The starting design was a 121-residue nanobody modelled against a bacterial BrnT family toxin. It sat with all three CDR loops on the target and with part of its framework against the target's C-terminal end. All structures and outcomes described here were computational predictions, and none was measured.

Target sequence: MITYEWDRRKETSNIRKHGISFHEASTVFLDIFSMTFFDPDHSDVEDRFITLGNTTTGLLLFVAHTDRGDSNRIISAREATRNERNAYEKNRQKR

Starting design: EVQLVESGGGLVQPGGSLRLSCAASGFRSRFFRLGWFRQAPGQEREFVAAIIFRTGLTDYSDSAEGRFTISRDNAKNTVYLQMNSLKPEDTGVYFCARNVLRPFGESDYVWGQGTQVTVSS

Structure prediction before any mutation:
Amino acid sequence: MITYEWDRRKETSNIRKHGISFHEASTVFLDIFSMTFFDPDHSDVEDRFITLGNTTTGLLLFVAHTDRGDSNRIISAREATRNERNAYEKNRQKR
Amino acid sequence: EVQLVESGGGLVQPGGSLRLSCAASGFRSRFFRLGWFRQAPGQEREFVAAIIFRTGLTDYSDSAEGRFTISRDNAKNTVYLQMNSLKPEDTGVYFCARNVLRPFGESDYVWGQGTQVTVSS
Repeated sequence: MITYEWDRRKETSNIRKHGISFHEASTVFLDIFSMTFFDPDHSDVEDRFITLGNTTTGLLLFVAHTDRGDSNRIISAREATRNERNAYEKNRQKR
Repeated sequence: EVQLVESGGGLVQPGGSLRLSCAASGFRSRFFRLGWFRQAPGQEREFVAAIIFRTGLTDYSDSAEGRFTISRDNAKNTVYLQMNSLKPEDTGVYFCARNVLRPFGESDYVWGQGTQVTVSS
């Protein structure tokens, strides 16, 4: 089972800015249709990734994270843009 | 660069079994989704099964569920498709595929070369 971790201060800031908790953001990784890509602009020290996926409550999120071996560290989360949603839906239709 | 190499196809009699392998390389994240698709002559490629490599979440087409099992070996970056109770209608080229999402929501598919599965007396 994958564990999730995050900086509590970053979660508080993310809730203030985007209204999204990292607890909710972590549920995007239960979405079989989620899509993950490499974020080269933020991968100086360690590889950073973006996962686009639905939470268990049906909210499509753009989640920044990094893989810390046994755990997955959540860095930020926001709602998907229209273009990102269109890409997610197109990929889901292709199944 | 992402590369996918399929193997394990062949000729088998109805009721037989085959195990397909998809060796993946060039991935930076283990949260990628790998799928198996198949294509019969004159038909479009159709979905068979998929797995998210890191989590082990799976999805199956109606025709595959109950007969086929998708799995992975995290240490080898390899995805398997165990196909049991094969029927002539399972005949086709089987492809391993991955969706590569670009940062601005664009996506591309990376396909393997395909491996032929023939179910015939």

Residues are numbered sequentially along each chain, without an antibody numbering scheme. In CDR1, Phe31 lay among target Ile2, Phe29, Thr36, His65, Asp67 and Asn72, while Arg28 paired with target Asp47. CDR2 covered target Leu30 and Ile32 and formed salt bridges from Arg54 to target Asp67 and from Asp59 to target Arg95. CDR3 reached target Met35 and Phe37 on a strand, and Asn91 and Lys94 in a helical stretch. Each subsequent design was made from, and compared with, the best one so far, called the working design.

The first design carried Gly105Leu in CDR3, where glycine had only grazed target Ala87. The predicted effect was neutral, and the edit was not kept. Leucine packed against target Asn83 and Glu84, but binder Leu101 lost target Met35 and binder Pro103 lost target Phe37, so the gains and losses may have cancelled.

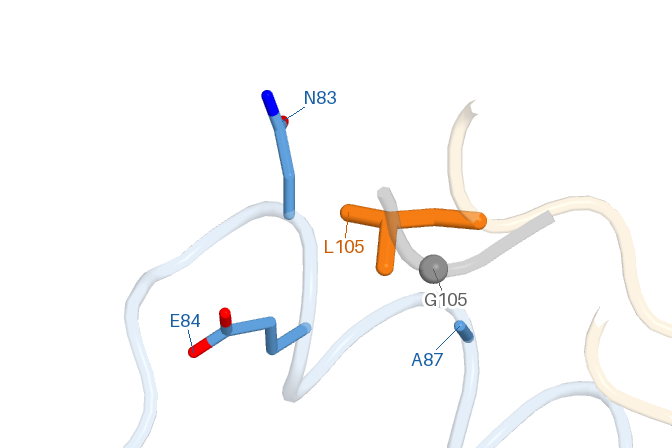
Gly105Leu beside target Asn83, Glu84 and Ala87, with the old side chain gray, the new one orange and target residues blue, as in all close-ups. Each close-up shows one of several predicted models, with close polar atoms joined by dashes; the text follows the consensus of the predictions, so the two can differ.

The next design combined Leu57Val in CDR2 with Leu101Met in CDR3. Leu57 had rested on target Leu30 and Ile32, and Leu101 on target Met35 and Phe37. The pair was expected to help and entered the working design. Valine kept both partners, methionine touched target Met35 and Ala87, and binder Tyr109 gained a hydrogen bond to the backbone of target Arg95. Flexible methionine may have fitted better between strand and helix, but neither edit was tested alone.

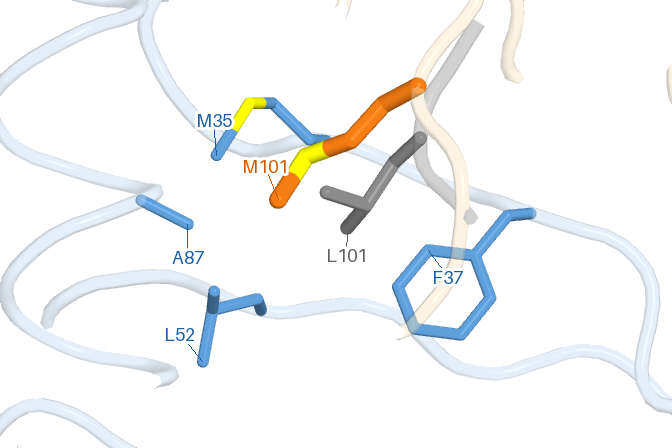
Leu101Met with target Met35, Phe37, Leu52 and Ala87.

Ser29Arg replaced a small CDR1 residue that lay against target Phe49. The predicted effect was strongly negative. Arginine kept that contact and formed a salt bridge with target Asp47, but its neighbour Arg28 lost target Phe49, and binder Pro103 and Tyr109 also lost contacts. A second long, positive side chain may have crowded a site that Arg28 already served.

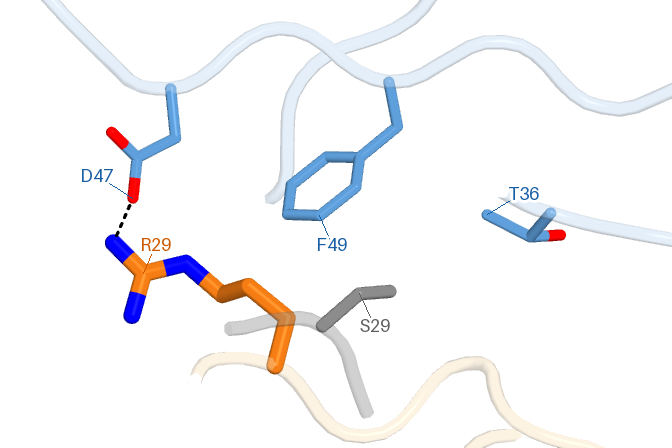
Ser29Arg near target Thr36, Asp47 and Phe49.

Ile52Leu and Thr58Ala were made together in CDR2, where Ile52 had packed against target Ile32 and Thr58 had just brushed it. They made little predicted difference and were left behind. Leucine still met target Ile32, whereas alanine had no lasting contact. Packing gained by binder Arg33 and Thr55 may have been offset by losses at Val57 and Pro103.

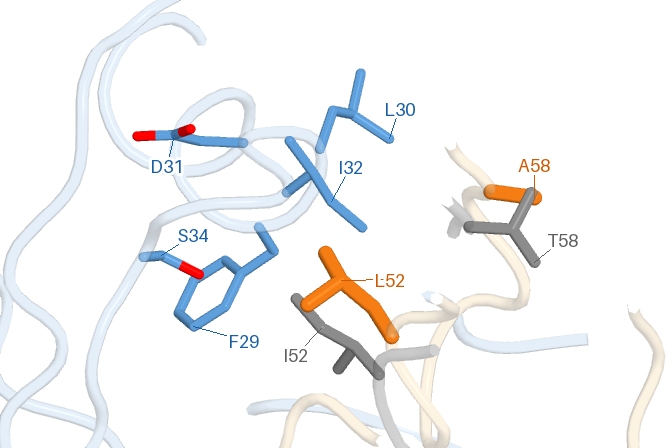
Ile52Leu and Thr58Ala with target Phe29, Leu30, Asp31, Ile32 and Ser34.

Asp59Leu changed the CDR2 aspartate that touched target Ile32 and paired with target Arg95. It was expected to hurt severely, and the nanobody could no longer be placed with confidence. Leucine is similar in size but uncharged, which suggested that the salt bridge was an important anchor.

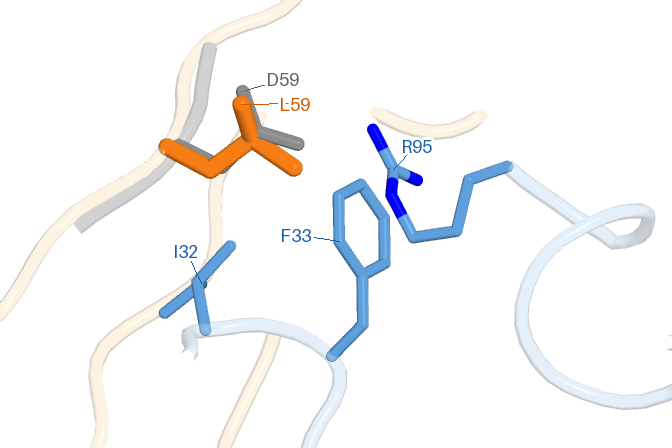
Asp59Leu beside target Ile32, Phe33 and Arg95.

In CDR3, Ser107Phe replaced a serine that hydrogen-bonded to target Lys94 through both backbone and side chain. The predicted effect was neutral, so serine stayed. The ring lay against target Asn91 and Lys94, while binder Arg28 lost target Phe49. The added packing may have roughly repaid the lost hydrogen bonds.

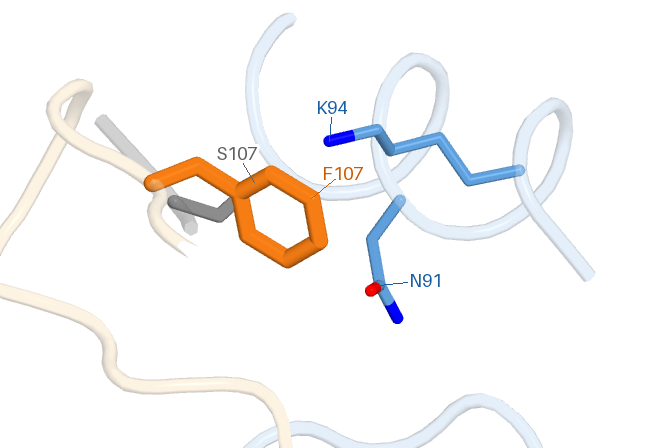
Ser107Phe with target Asn91 and Lys94.

Arg33Pro altered a CDR1 arginine that hydrogen-bonded to the backbone of target Ile32 and Arg95. The predicted effect was large and negative, and no reliable arrangement of the complex emerged. Proline cannot donate hydrogen bonds and also restricts the backbone, and either property could have been responsible.

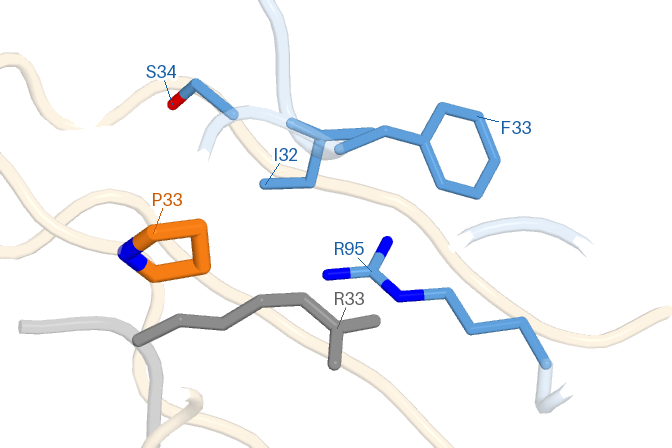
Arg33Pro near target Ile32, Phe33, Ser34 and Arg95.

Arg30Gly removed a CDR1 side chain that had paired with target Asp67 at the start but only skimmed it in the working design. The edit was expected neither to help nor to hurt, and was not adopted. Glycine remained marginally in touch with that aspartate, while binder Ser107 gained a hydrogen bond to target Asn91 and binder Tyr109 lost its bond to target Arg95. This arginine apparently contributed little.

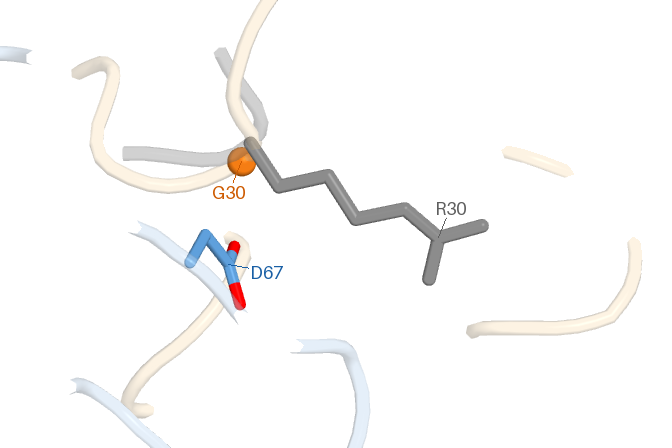
Arg30Gly beside target Asp67.

Arg33Glu reversed the charge of the arginine that bonded to the backbone of target Ile32 and Arg95. It was expected to hurt. Glutamate formed a salt bridge with target Arg95, but binder Tyr60 and Tyr109 both lost their hydrogen bonds to that residue. Like proline, glutamate has no side-chain donor for backbone carbonyls, and the new charge pair seemed a poor substitute.

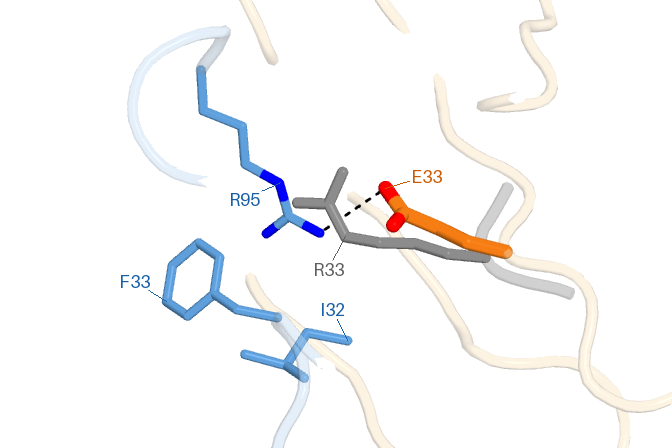
Arg33Glu with target Ile32, Phe33 and Arg95.

Phe31Arg exchanged the CDR1 ring then lying among target Phe29, Thr36, His65, Asp67 and Asn72. The predicted effect was strongly negative, leaving the nanobody's position uncertain. Despite the nearby aspartate, a flexible, charged side chain probably could not replace a flat ring in this partly nonpolar pocket.

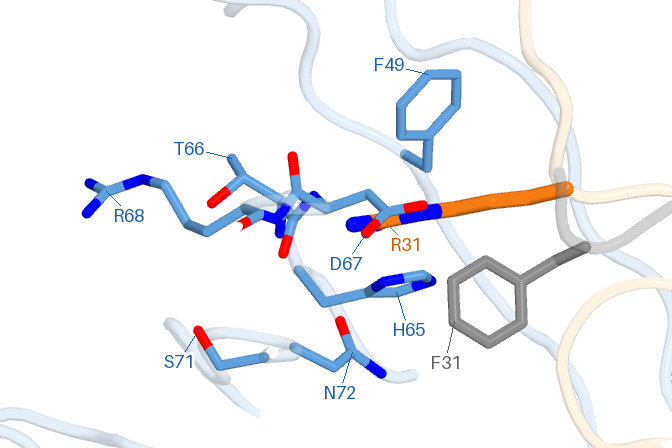
Phe31Arg laid onto the earlier design's pose, with target Phe49, His65, Thr66, Asp67, Arg68, Ser71 and Asn72.

Ala50Met enlarged a CDR2 residue that scarcely reached target Ile32. The predicted effect was negative. Methionine did pack against that isoleucine, but binder Tyr60 and Tyr109 lost their hydrogen bonds to target Arg95, and binder Arg28 lost target Phe49. The extra bulk may have nudged the surrounding interface out of position.

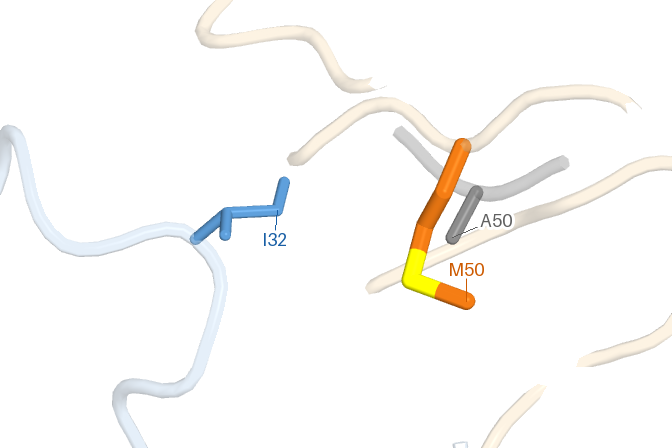
Ala50Met beside target Ile32.

Gly105Leu was then made in the background containing Val57 and Met101, where glycine again only grazed target Ala87. This time it was expected to help, and it joined the working design. Leucine lay against target Phe37, Glu84 and Ala87, taking over the first of these from binder Pro103. Binder Arg54 added packing with target Asp67, and binder Ser107 bonded to target Asn91. The earlier edits may have allowed leucine to span strand and helix, showing how an edit's value can depend on its background.

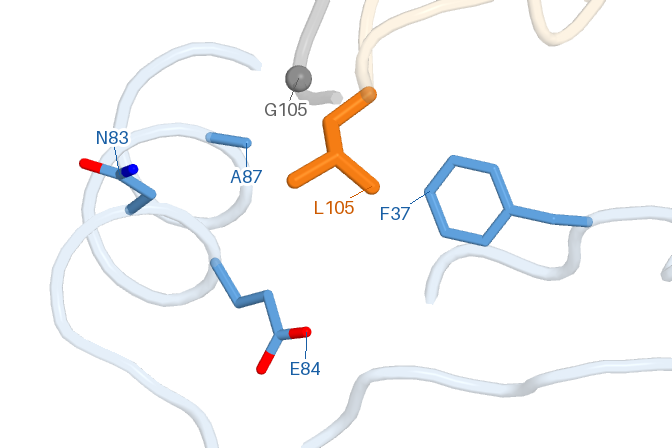
Gly105Leu with target Phe37, Asn83, Glu84 and Ala87.

Phe31Leu put a smaller, aliphatic side chain in place of the ring touching target Ile2, Phe29, Thr36, His65, Asp67 and Asn72. It was expected to hurt greatly. Leucine retained only target Phe29 and Thr36, and target Asp67 gained a hydrogen bond from binder Ser29 while losing packing with binder Arg54. Hydrophobicity alone seemed insufficient without the ring's breadth.

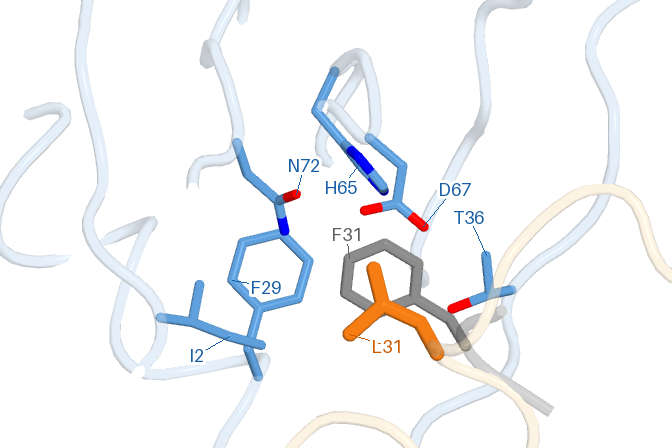
Phe31Leu among target Ile2, Phe29, Thr36, His65, Asp67 and Asn72.

Asn99Gln lengthened a CDR3 residue that had bonded to target Asn91 at the start but now had no consistent partner. The predicted effect was positive, and the edit was carried forward. Glutamine restored the hydrogen bond, and binder Glu106 gained a salt bridge with target Lys90. One extra methylene probably brought the same amide chemistry back within reach.

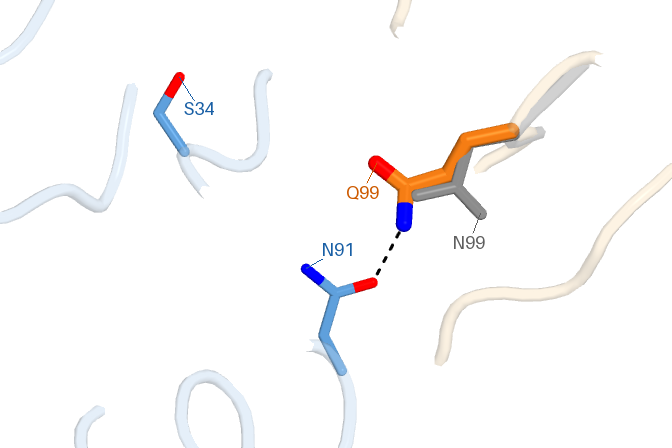
Asn99Gln near target Ser34 and Asn91.

Phe31His substituted a smaller, polar ring for the one now contacting target Ile2, Phe29, Thr36, His65 and Asp67. It was expected to hurt. Histidine kept target Phe29 and Thr36 and hydrogen-bonded to target Ser34. Binder Arg28, Arg33 and Arg54 gained contacts, but Arg54 lost its salt bridge with target Asp67. The new interactions apparently did not make up for that loss and a less fully occupied pocket.

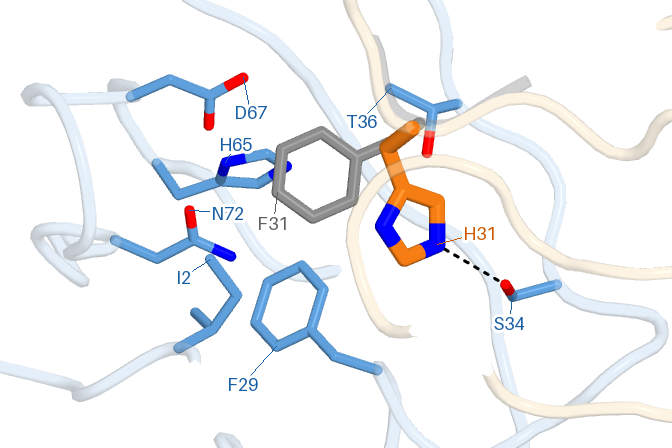
Phe31His with target Ile2, Phe29, Ser34, Thr36, His65, Asp67 and Asn72.

Arg102Ser and Leu105Thr were combined in CDR3. Arg102 had lightly touched target Phe37, while Leu105 had packed against target Phe37, Glu84 and Ala87. The predicted effect was strongly negative. Serine kept the glancing contact, threonine made no stable one, and the binder's own framework Phe37 parted from target Arg95. Loss of the leucine's packing was a plausible cause, although the two edits could not be separated.

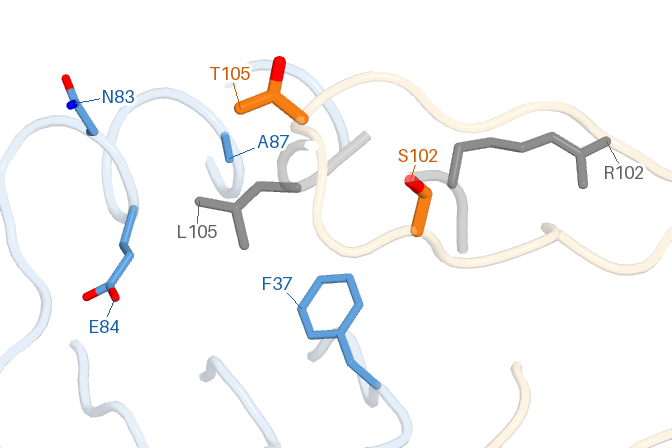
Arg102Ser and Leu105Thr with target Phe37, Asn83, Glu84 and Ala87.

Another design paired Phe31Thr with Gln99Asn, changing both the ring in the pocket around target Phe29 and the amide bonded to target Asn91. It was expected to hurt severely, and the modelled complex was too uncertain for contacts to be read. Threonine was probably too small for the pocket, and asparagine had already fared less well than glutamine, so both may have contributed.

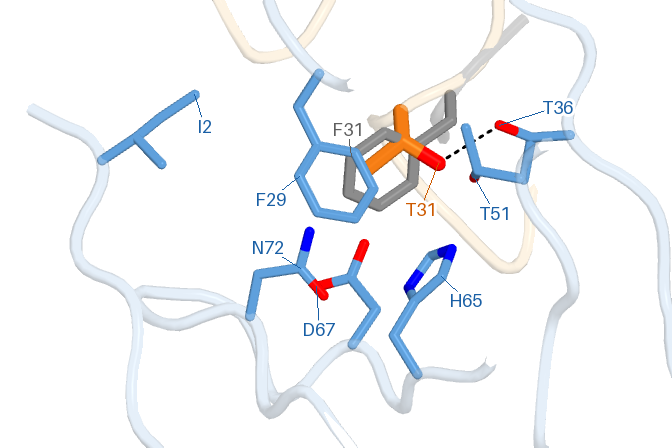
Phe31Thr among target Ile2, Phe29, Thr36, Thr51, His65, Asp67 and Asn72.

Phe31Leu was also combined with Ile52Leu. Phe31 had touched target Ile2, Phe29, Thr36, His65 and Asp67, and Ile52 had touched target Ile32. The predicted effect was negative. Leu52 kept its partner, and binder Arg28, Ser29 and Thr55 gained contacts, but Leu31 missed target Ile2 and His65, again suggesting an underfilled pocket. The penalty was milder than for Phe31Leu alone, but the working design had also changed, so Ile52Leu could not be credited.

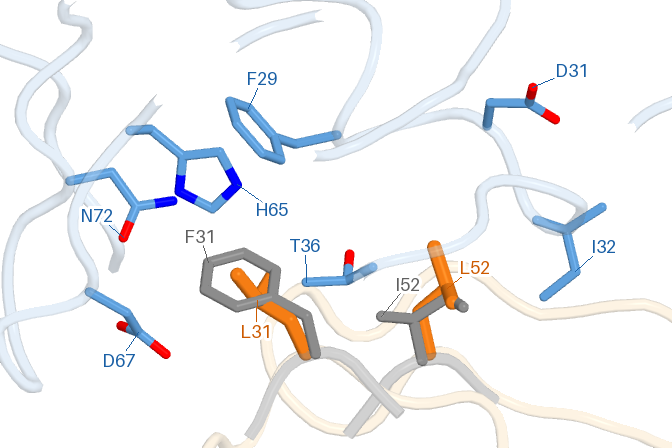
Phe31Leu and Ile52Leu with target Phe29, Asp31, Ile32, Thr36, His65, Asp67 and Asn72.

The best design overall carried Leu57Val, Asn99Gln, Leu101Met and Gly105Leu. It was predicted to be far better than the start, and its interface was modelled with confidence.

Final design: EVQLVESGGGLVQPGGSLRLSCAASGFRSRFFRLGWFRQAPGQEREFVAAIIFRTGVTDYSDSAEGRFTISRDNAKNTVYLQMNSLKPEDTGVYFCARQVMRPFLESDYVWGQGTQVTVSS

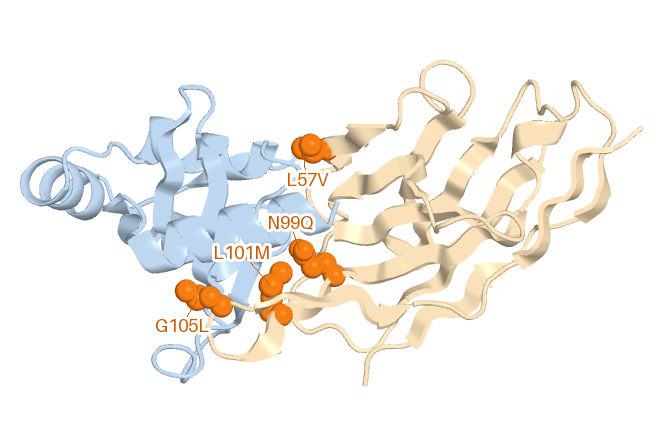
The whole final complex, with the target pale blue, the binder pale orange and the side chains that differ from the start as orange spheres.

Against this target, the predictions favored a binder anchored by phenylalanine at position 31, where every smaller or charged replacement fared worse. They also favored arginine at 33 to donate hydrogen bonds to the target backbone, and aspartate at 59 to pair with target Arg95. In CDR3 they preferred glutamine at 99, long enough to reach target Asn91, and, with Val57 and Met101 present, leucine at 105 to cover target Phe37, Glu84 and Ala87.

Binder positions 30, 52, 58 and 107 each tolerated a change without evident benefit, whereas 29 and 50 were better left small. The predictions argued against shrinking the aromatic anchor, removing the polar interactions around target Ile32 and Arg95, and adding bulk or charge that gained one contact at the cost of established ones.